# Side-chain swaps in a minibinder against UPF0235 protein D3M59_10095

The target is the UPF0235 protein D3M59_10095, from Sphingomonadaceae.

Target sequence: MSCVLALRVSPRAARAGIGPWRAGADGREELEVRVTAPPTDGKANAEVIELLAKRLRLTKSSVRIVAGETSRHKRVALPLDEEAVRSLLG

The starting design is an 88-residue minibinder: SILDRPVQLTLTAEDGNDVLLDAWIIVPYKDAVSIVEKTAREVKKRSGRDKIVLYADVWGLDWDKDIDYEIDVVVDKDGNMTMTVREN

This is the structural model for those sequences.
Amino acid sequence: MSCVLALRVSPRAARAGIGPWRAGADGREELEVRVTAPPTDGKANAEVIELLAKRLRLTKSSVRIVAGETSRHKRVALPLDEEAVRSLLG
Amino acid sequence: SILDRPVQLTLTAEDGNDVLLDAWIIVPYKDAVSIVEKTAREVKKRSGRDKIVLYADVWGLDWDKDIDYEIDVVVDKDGNMTMTVREN
């Protein structure tokens, strides 16, 4: 099963981290993700992929940014359904 | 002038899981809000969707922290626009 998660990514954070879920502008939840990397040259995106892959026990290649490559608001495709993702994140 | 300072404007428009726009442009700082508003209205019109959300990020060139804010827009089925601006 698979899903596409909506993320809100904060680059240049003091510490990397995932969570919490927070309502977006349309009331749908976004997963907050903090990365230490700057937003340039794909560095923040690479760190987002690495954090999610590690936390969800996925290969990096199975975690794909499918929208918002240069935006704080990103969509990431995962080979897990959303219920599984939420269970693993706590 | 600071108002003419170029900024990076990212634009992601959506209806649920459907991505309707995913774009990146450089514009003068003074124009960012109006461009976001016009873009949201155009996406709503061209897509025919009942409701859309547009997430816009405004970043300084060279990722200067002095310019780092978001503009979130919802256009509802009646065409009413709600726009929220947040600094980060």

The site on the target includes the stretch from A67 to R75, a loop carrying A25 and D26, and further loop residues such as P11, P39 and T40. Arginines, including R8, R28, R72 and R75, give it much of its charge.

Every structure and binding outcome here is computed rather than measured. Each trial makes one or two swaps in the current lead, the best design so far, and is compared with it.

## Trial 1: W63G

Q: Binder loop residue W63 rests on target P39 and T40, and its backbone hydrogen-bonds to R12. Is W63G expected to keep, gain or lose binding?

A: It is likely to gain binding, and becomes the current lead. Glycine makes no lasting target contact. Elsewhere, binder T12 gains a hydrogen bond to target S71, and binder E14 stops packing against target R75. A smaller, more flexible loop residue may let the strands settle better.

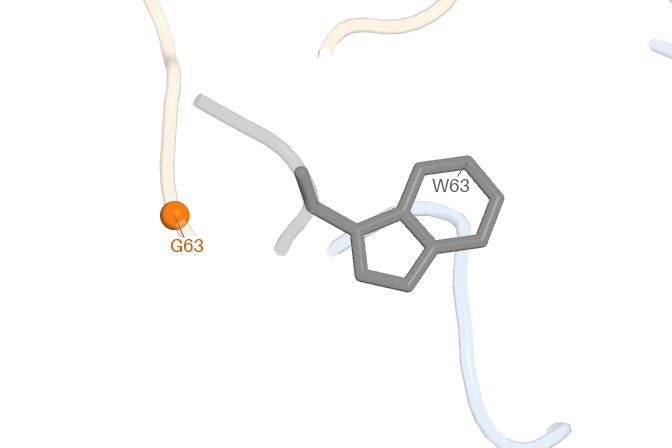
W63G, with the old binder laid onto the new pose and no target residue near enough to draw; close-ups show old side chains in gray, new ones in orange and target residues in blue. Only one of the repeated predictions is pictured each time, with dashes for its possible hydrogen bonds; only those that persist from model to model count as bonds in the text.

## Trial 2: T12D

Q: T12, on the binder's first strand, hydrogen-bonds to target S71. Is T12D harmful or helpful?

A: Very harmful, by prediction. The variant cannot be placed reliably on the target. Burying a charge beside S71 may be costly.

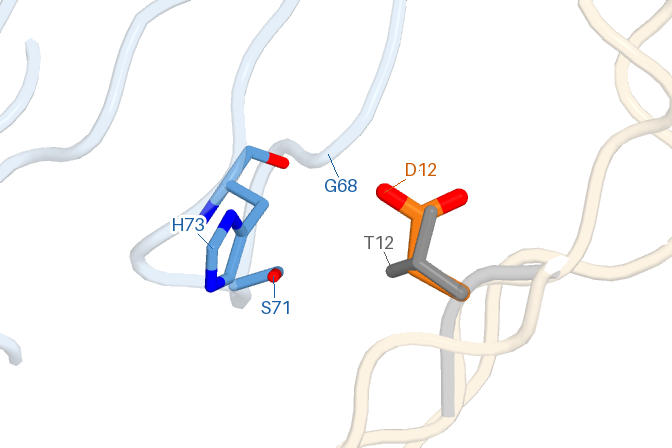
T12D beside target G68, S71 and H73.

## Trial 3: V53H

Q: V53, on the binder's third strand, lies against target D26. Does V53H leave binding unchanged?

A: No, predicted binding goes down. The modelled complex is uncertain, but histidine may be too bulky for the space valine fills.

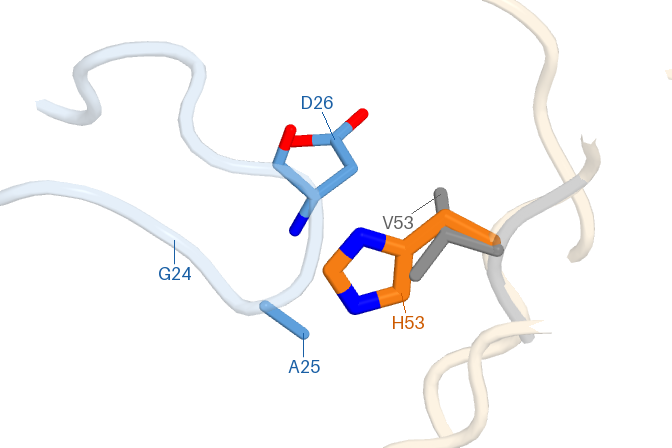
V53H laid onto the earlier design's pose, with target G24, A25 and D26.

## Trial 4: W24T and D72L

Q: Binder W24, on strand two, touches target T70, and binder D72, on strand four, touches target A25. If the binder carried W24T and D72L, would binding get stronger?

A: No, it is expected to weaken instead. No dependable arrangement emerges. Losing tryptophan's broad surface may matter, but the two swaps cannot be separated.

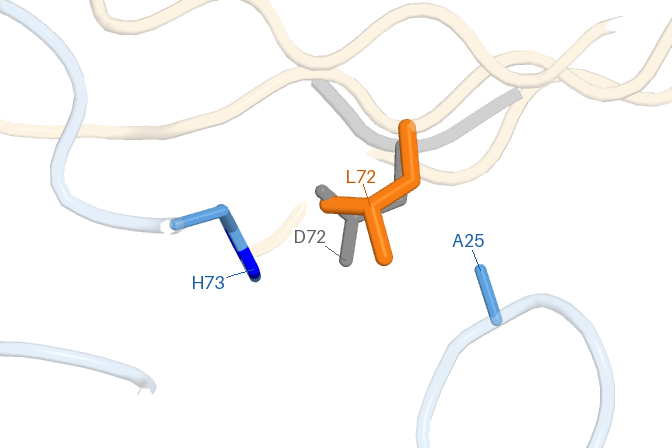
D72L near target A25 and H73.

## Trial 5: T12V

Q: Binder T12 offers a hydroxyl to target S71, and valine has a methyl in its place. Before T12V goes on the order sheet, does it hurt binding?

A: Yes, predicted binding suffers, and the binder's placement is unclear. In this version of the binder, valine may not make up for the lost hydrogen bond.

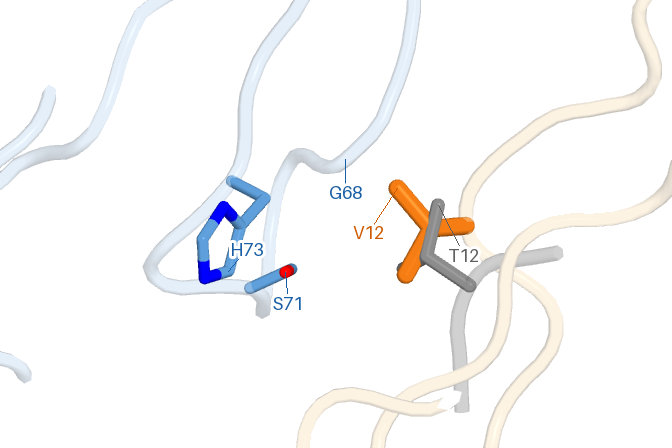
T12V with target G68, S71 and H73.

## Trial 6: E70V

Q: Binder E70, on strand four, forms salt bridges with target R8 and R72 and a hydrogen bond with H73. Should E70V keep, gain or lose binding?

A: It is likely to lose binding. Valine touches R72 but cannot pair with either arginine, which probably explains the drop. Binder T12 and Y55 also lose hydrogen bonds, while binder E14 and N88 add contacts.

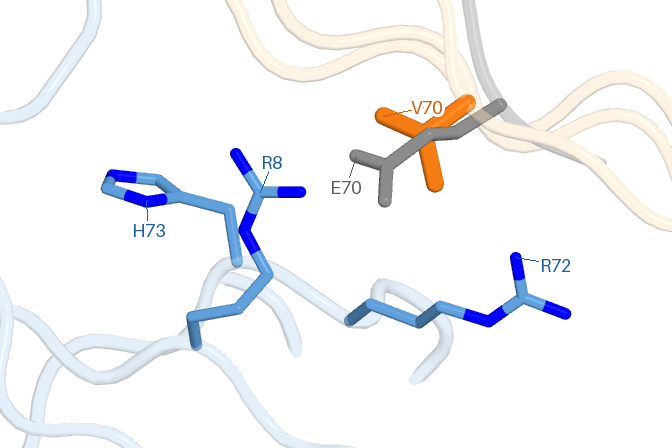
E70V among target R8, R72 and H73.

## Trial 7: D22K

Q: Binder D22, on strand two, hydrogen-bonds to the backbone of target G68. Is D22K harmful or helpful?

A: It is predicted to be very harmful, and no trustworthy complex results. Aspartate can accept a hydrogen bond from a backbone NH, a job that the long, positive lysine presumably leaves undone.

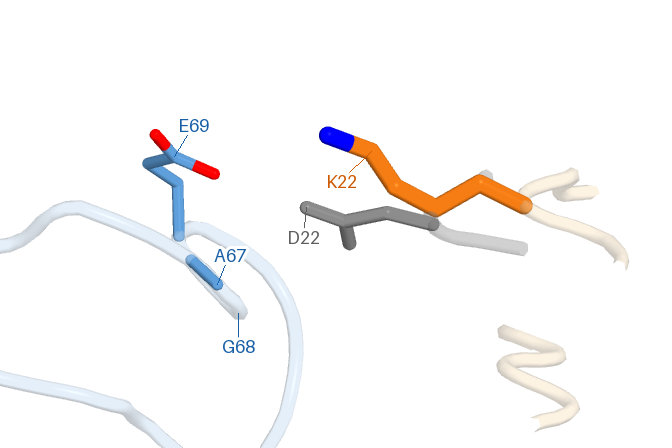
D22K near target A67, G68 and E69.

## Trial 8: D22W

Q: D22W puts a large ring in place of the binder aspartate that bonds to target G68. Does it leave binding unchanged?

A: No, computed binding falls sharply. The geometry is again uncertain, but both swaps suggest that this spot needs a short hydrogen-bond acceptor.

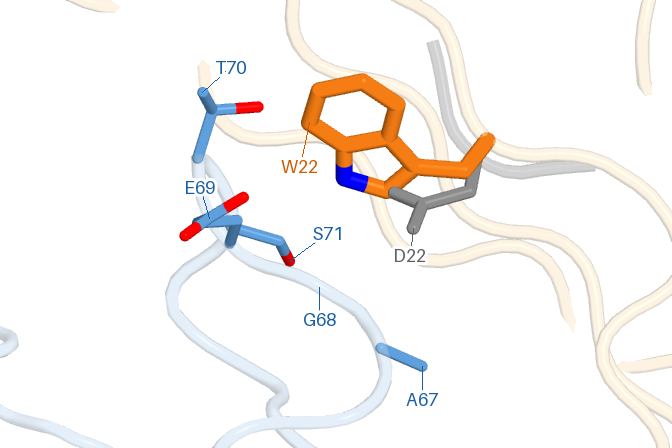
D22W laid onto the earlier design's pose, with target A67, G68, E69, T70 and S71.

## Trial 9: Y55A

Q: Binder Y55, on strand three, sits against target A25 and H73 and hydrogen-bonds to the A25 backbone. Would Y55A make binding stronger?

A: No, it is predicted to weaken. There is no reliable structure to inspect, but losing both ring and hydroxyl probably removes an anchor.

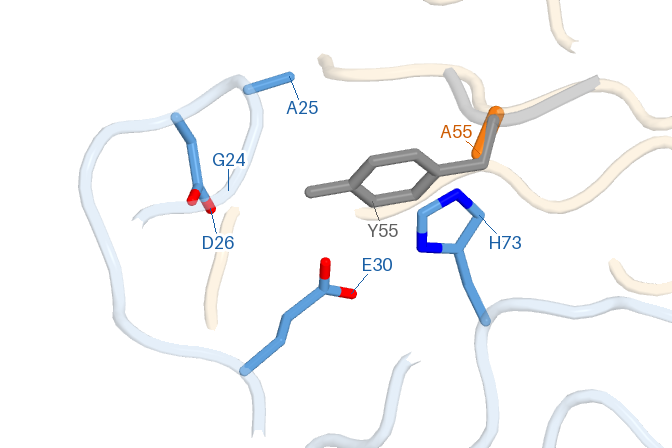
Y55A with target G24, A25, D26, E30 and H73.

## Trial 10: E14F

Q: Binder E14, on strand one, forms a salt bridge with target R75. Before we order E14F, does it hurt binding?

A: No, it is predicted to help greatly, and joins W63G in the current lead. Phenylalanine packs against R75, and binder K51 gains a hydrogen bond to the backbone of target D26. An aromatic face suits arginine's flat guanidinium group and may be worth more here than a salt bridge competing with water.

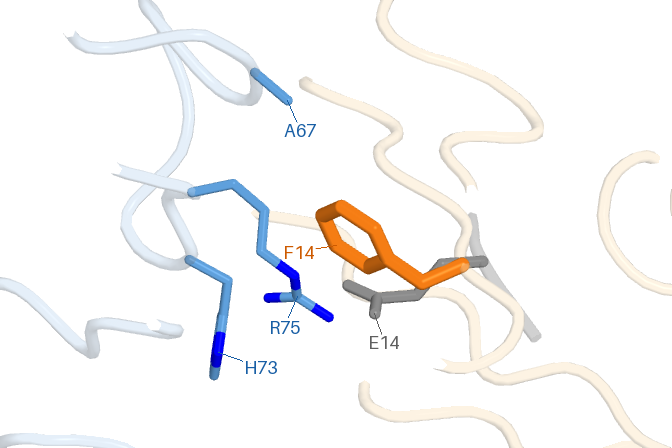
E14F beside target A67, H73 and R75.

## Trial 11: W24V

Q: Binder W24 leans on target T70. Is W24V expected to keep, gain or lose binding?

A: It is likely to lose binding. Valine still reaches T70, but binder T10 loses the hydrogen bond it makes to that residue's backbone in the current lead. Binder F14 picks up target A67. The smaller side chain may support the target loop less well.

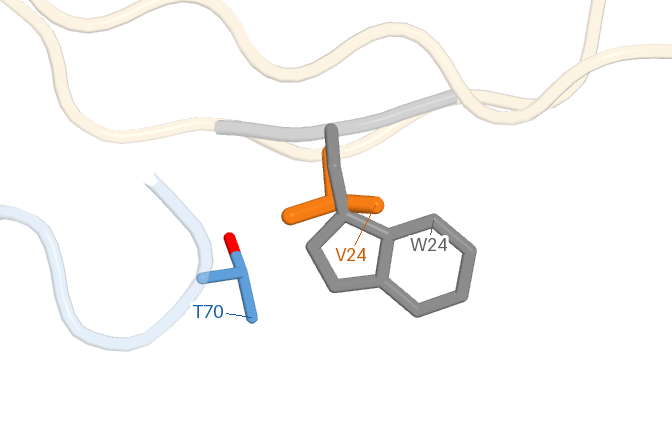
W24V next to target T70.

## Trial 12: T10P

Q: Binder T10, on strand one, touches target T70 and S71 and hydrogen-bonds to the T70 backbone. Is T10P harmful or helpful?

A: Neither, by prediction, so the current lead keeps threonine. Proline retains both packing contacts without the hydrogen bond, suggesting that this bond is dispensable. Binder W59 also loses touch with target P11.

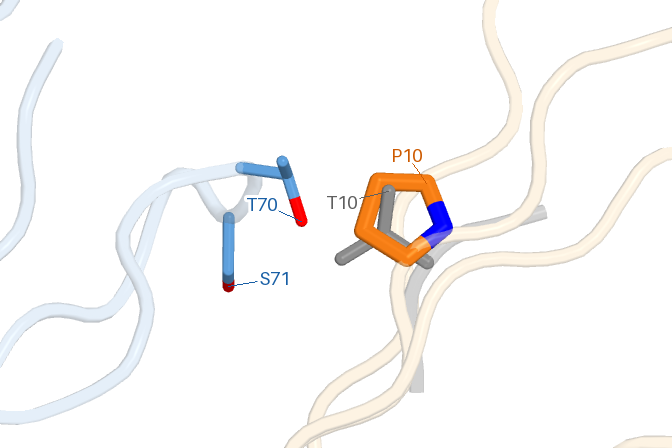
T10P against target T70 and S71.

## Trial 13: Y55W

Q: Binder Y55 contacts target A25 and H73 and bonds to the A25 backbone. Does Y55W leave binding unchanged?

A: No, predicted binding drops steeply. Tryptophan touches target D26 and H73 but lacks the backbone bond. Binder K51 loses its hold on D26 and binder V19 leaves target A67, although binder F14 and V53 add contacts. The larger ring seems to disturb its neighbours' fit.

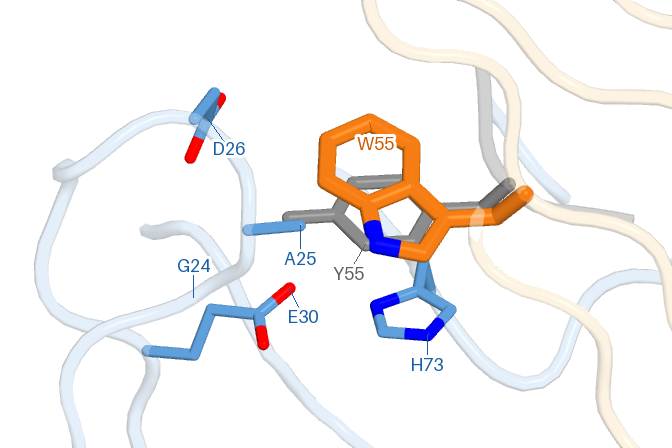
Y55W among target G24, A25, D26, E30 and H73.

## Trial 14: T10N and G16W

Q: Binder T10 contacts target T70 and S71, while the backbone of binder loop residue G16 hydrogen-bonds to target R28 and R75. With T10N and G16W, would binding get stronger?

A: No, it is expected to weaken. N10 keeps its T70 contacts but leaves S71. W16 keeps the backbone bonds and adds packing against R28, and binder F14 and V74 gain contacts too. These changes do not readily explain the loss, and neither swap can be singled out.

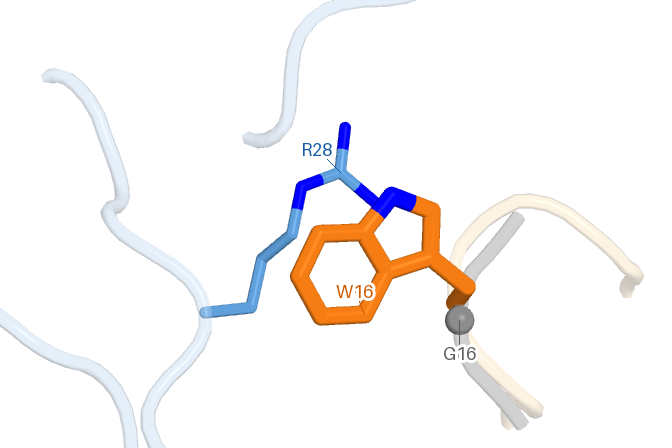
G16W beside target R28.

## Trial 15: Y55Q and D68S

Q: Binder Y55 engages target A25 and H73, and binder D68, on strand four, forms a salt bridge with target R72. Before Y55Q and D68S are ordered, do they hurt binding?

A: Yes, modelled binding suffers badly. Q55 hydrogen-bonds to target E30 and H73 and still packs against H73, but leaves A25. S68 holds R72 by only a hydrogen bond. The new polar contacts seem a poor trade for a ring and a charge, though each swap's share is unknown.

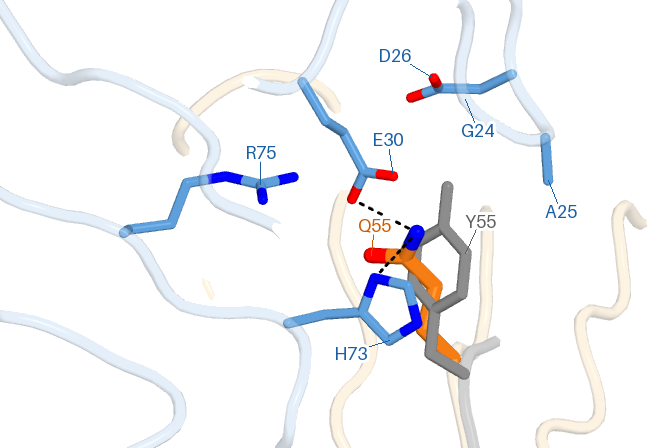
Y55Q with target G24, A25, D26, E30, H73 and R75.

## Trial 16: F14L and D68Y

Q: Binder F14 lies against target R75, and binder D68 pairs with target R72. Should F14L with D68Y keep, gain or lose binding?

A: It is likely to lose a great deal. L14 still touches R75, while Y68 meets target P11, P39 and R72 and hydrogen-bonds to the last. However, R72 loses its salt bridges to binder positions 57 and 68, and binder W59 shifts from P11 and R72 to target T40. Disruption around R72 may outweigh gains elsewhere, and the missing ring at binder position 14 could also contribute.

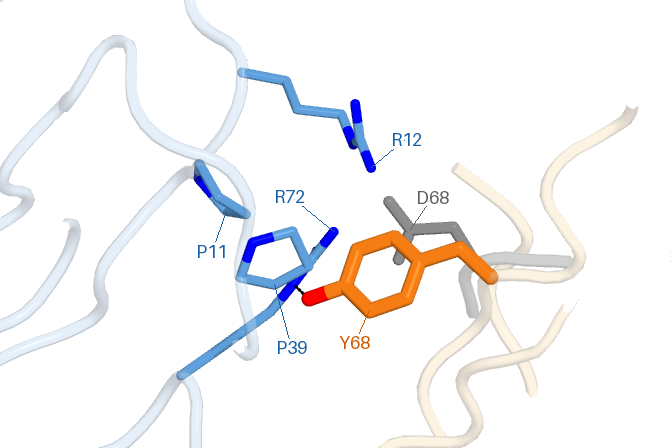
D68Y among target P11, R12, P39 and R72.

## Trial 17: D57S

Q: Binder D57, on strand three, hydrogen-bonds to target S71 and the R72 backbone, and both packs and forms a salt bridge with R72. Is D57S harmful or helpful?

A: Harmful, the prediction says. Serine only grazes R72, and binder T10 loses its bond to target T70. Short and neutral, serine probably cannot sustain aspartate's network.

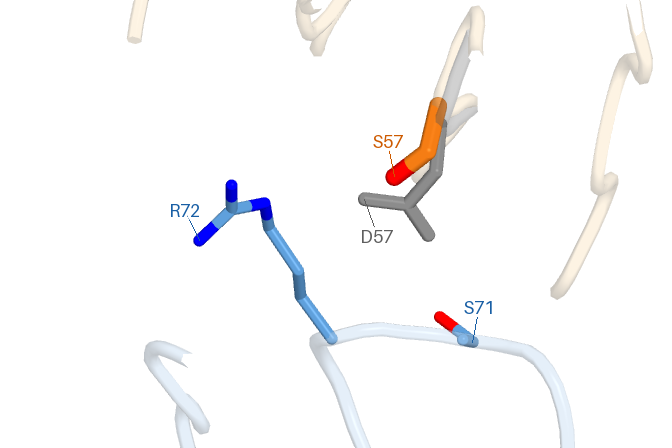
D57S beside target S71 and R72.

## Trial 18: T12V and Y69A

Q: Binder T12 hydrogen-bonds to target S71, while binder Y69, on strand four, only brushes target R72. Do T12V and Y69A leave binding unchanged?

A: No, predicted binding goes up, and both swaps enter the current lead. V12 packs against S71, and A69 remains marginal to the interface. Binder W59 gains target T40, while binder E70 loses its bond to target H73. T12V alone fared worse in trial 5, before E14F, so the difference could reflect Y69A, the presence of F14, or a combination. The contacts do not settle which.

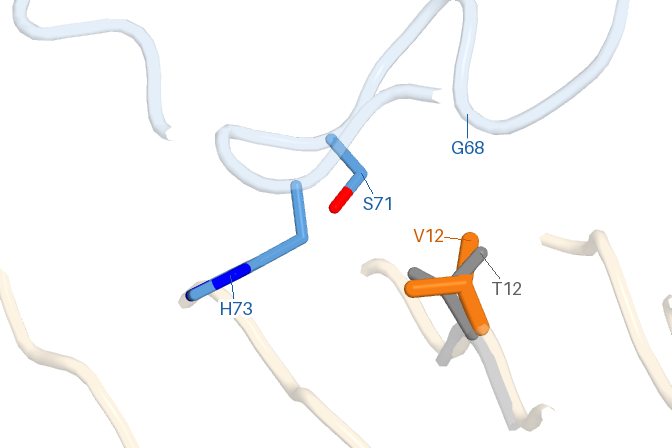
T12V near target G68, S71 and H73.

## Trial 19: F14L and E70Q

Q: Binder F14 rests on target R75, and binder E70 forms salt bridges with target R8 and R72. If the binder carried F14L and E70Q, would binding get stronger?

A: No, it is predicted to weaken. L14 stays on R75. Q70 hydrogen-bonds to R8 and touches R72, but both salt bridges go, as does the one from binder D68 to R72. Binder N17 trades its hydrogen bond with target R28 for one with R75. Lost charge pairing would fit trial 6, though F14L may share the cost.

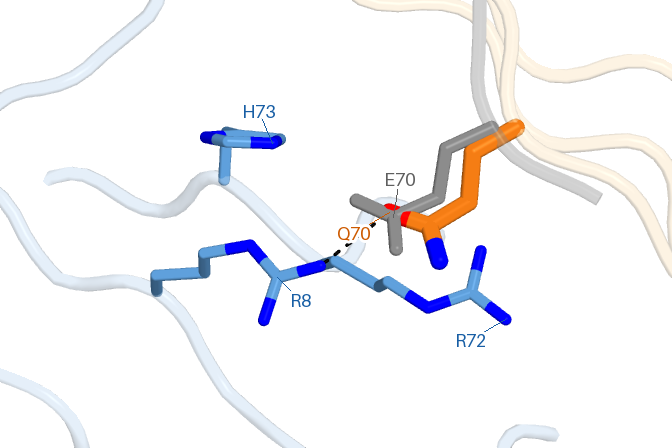
E70Q among target R8, R72 and H73.

## The best design

The trial 18 design ranks highest, with predicted binding far better than that of the starting design. It carries T12V, E14F, W63G and Y69A.

Final sequence: SILDRPVQLTLVAFDGNDVLLDAWIIVPYKDAVSIVEKTAREVKKRSGRDKIVLYADVWGLDGDKDIDAEIDVVVDKDGNMTMTVREN

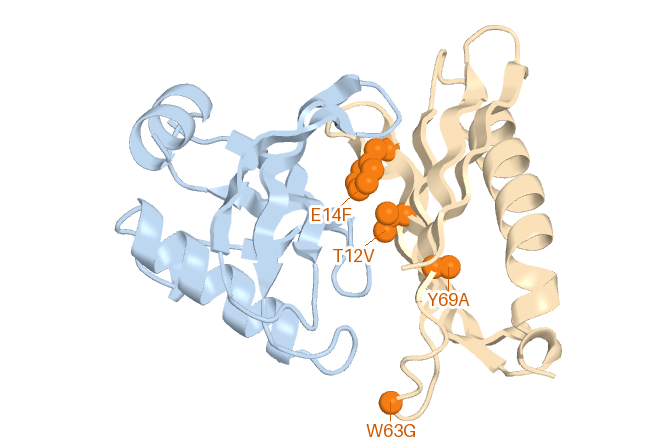
The whole final complex, with the target in pale blue, the binder in pale orange and side chains that differ from the start as orange spheres.

## What this target wants from a binder

The predictions favor acidic side chains around target R72 and R8, supplied by binder D57, E70 and probably D68, which is changed only in pairs. Target R75 differs: there, phenylalanine at binder position 14 does far better than glutamate. An arginine does not always call for an acid.

They also favor side chains that fit the target's backbone, namely the short acceptor D22 at target G68 and the ring and hydroxyl of Y55 at target A25. Around these, compact V53 and broad W24 outperform the replacements tried, and binder W59 spans target P11, P39, T40 and R72. Glycine beats tryptophan at binder position 63, position 10 tolerates proline, and valine at 12 is favored only in the design that also has F14 and A69.

The swaps to avoid, by prediction, are those that put aspartate at binder position 12, place long or bulky residues at 22, replace Y55, or strip negative charge from around target R72.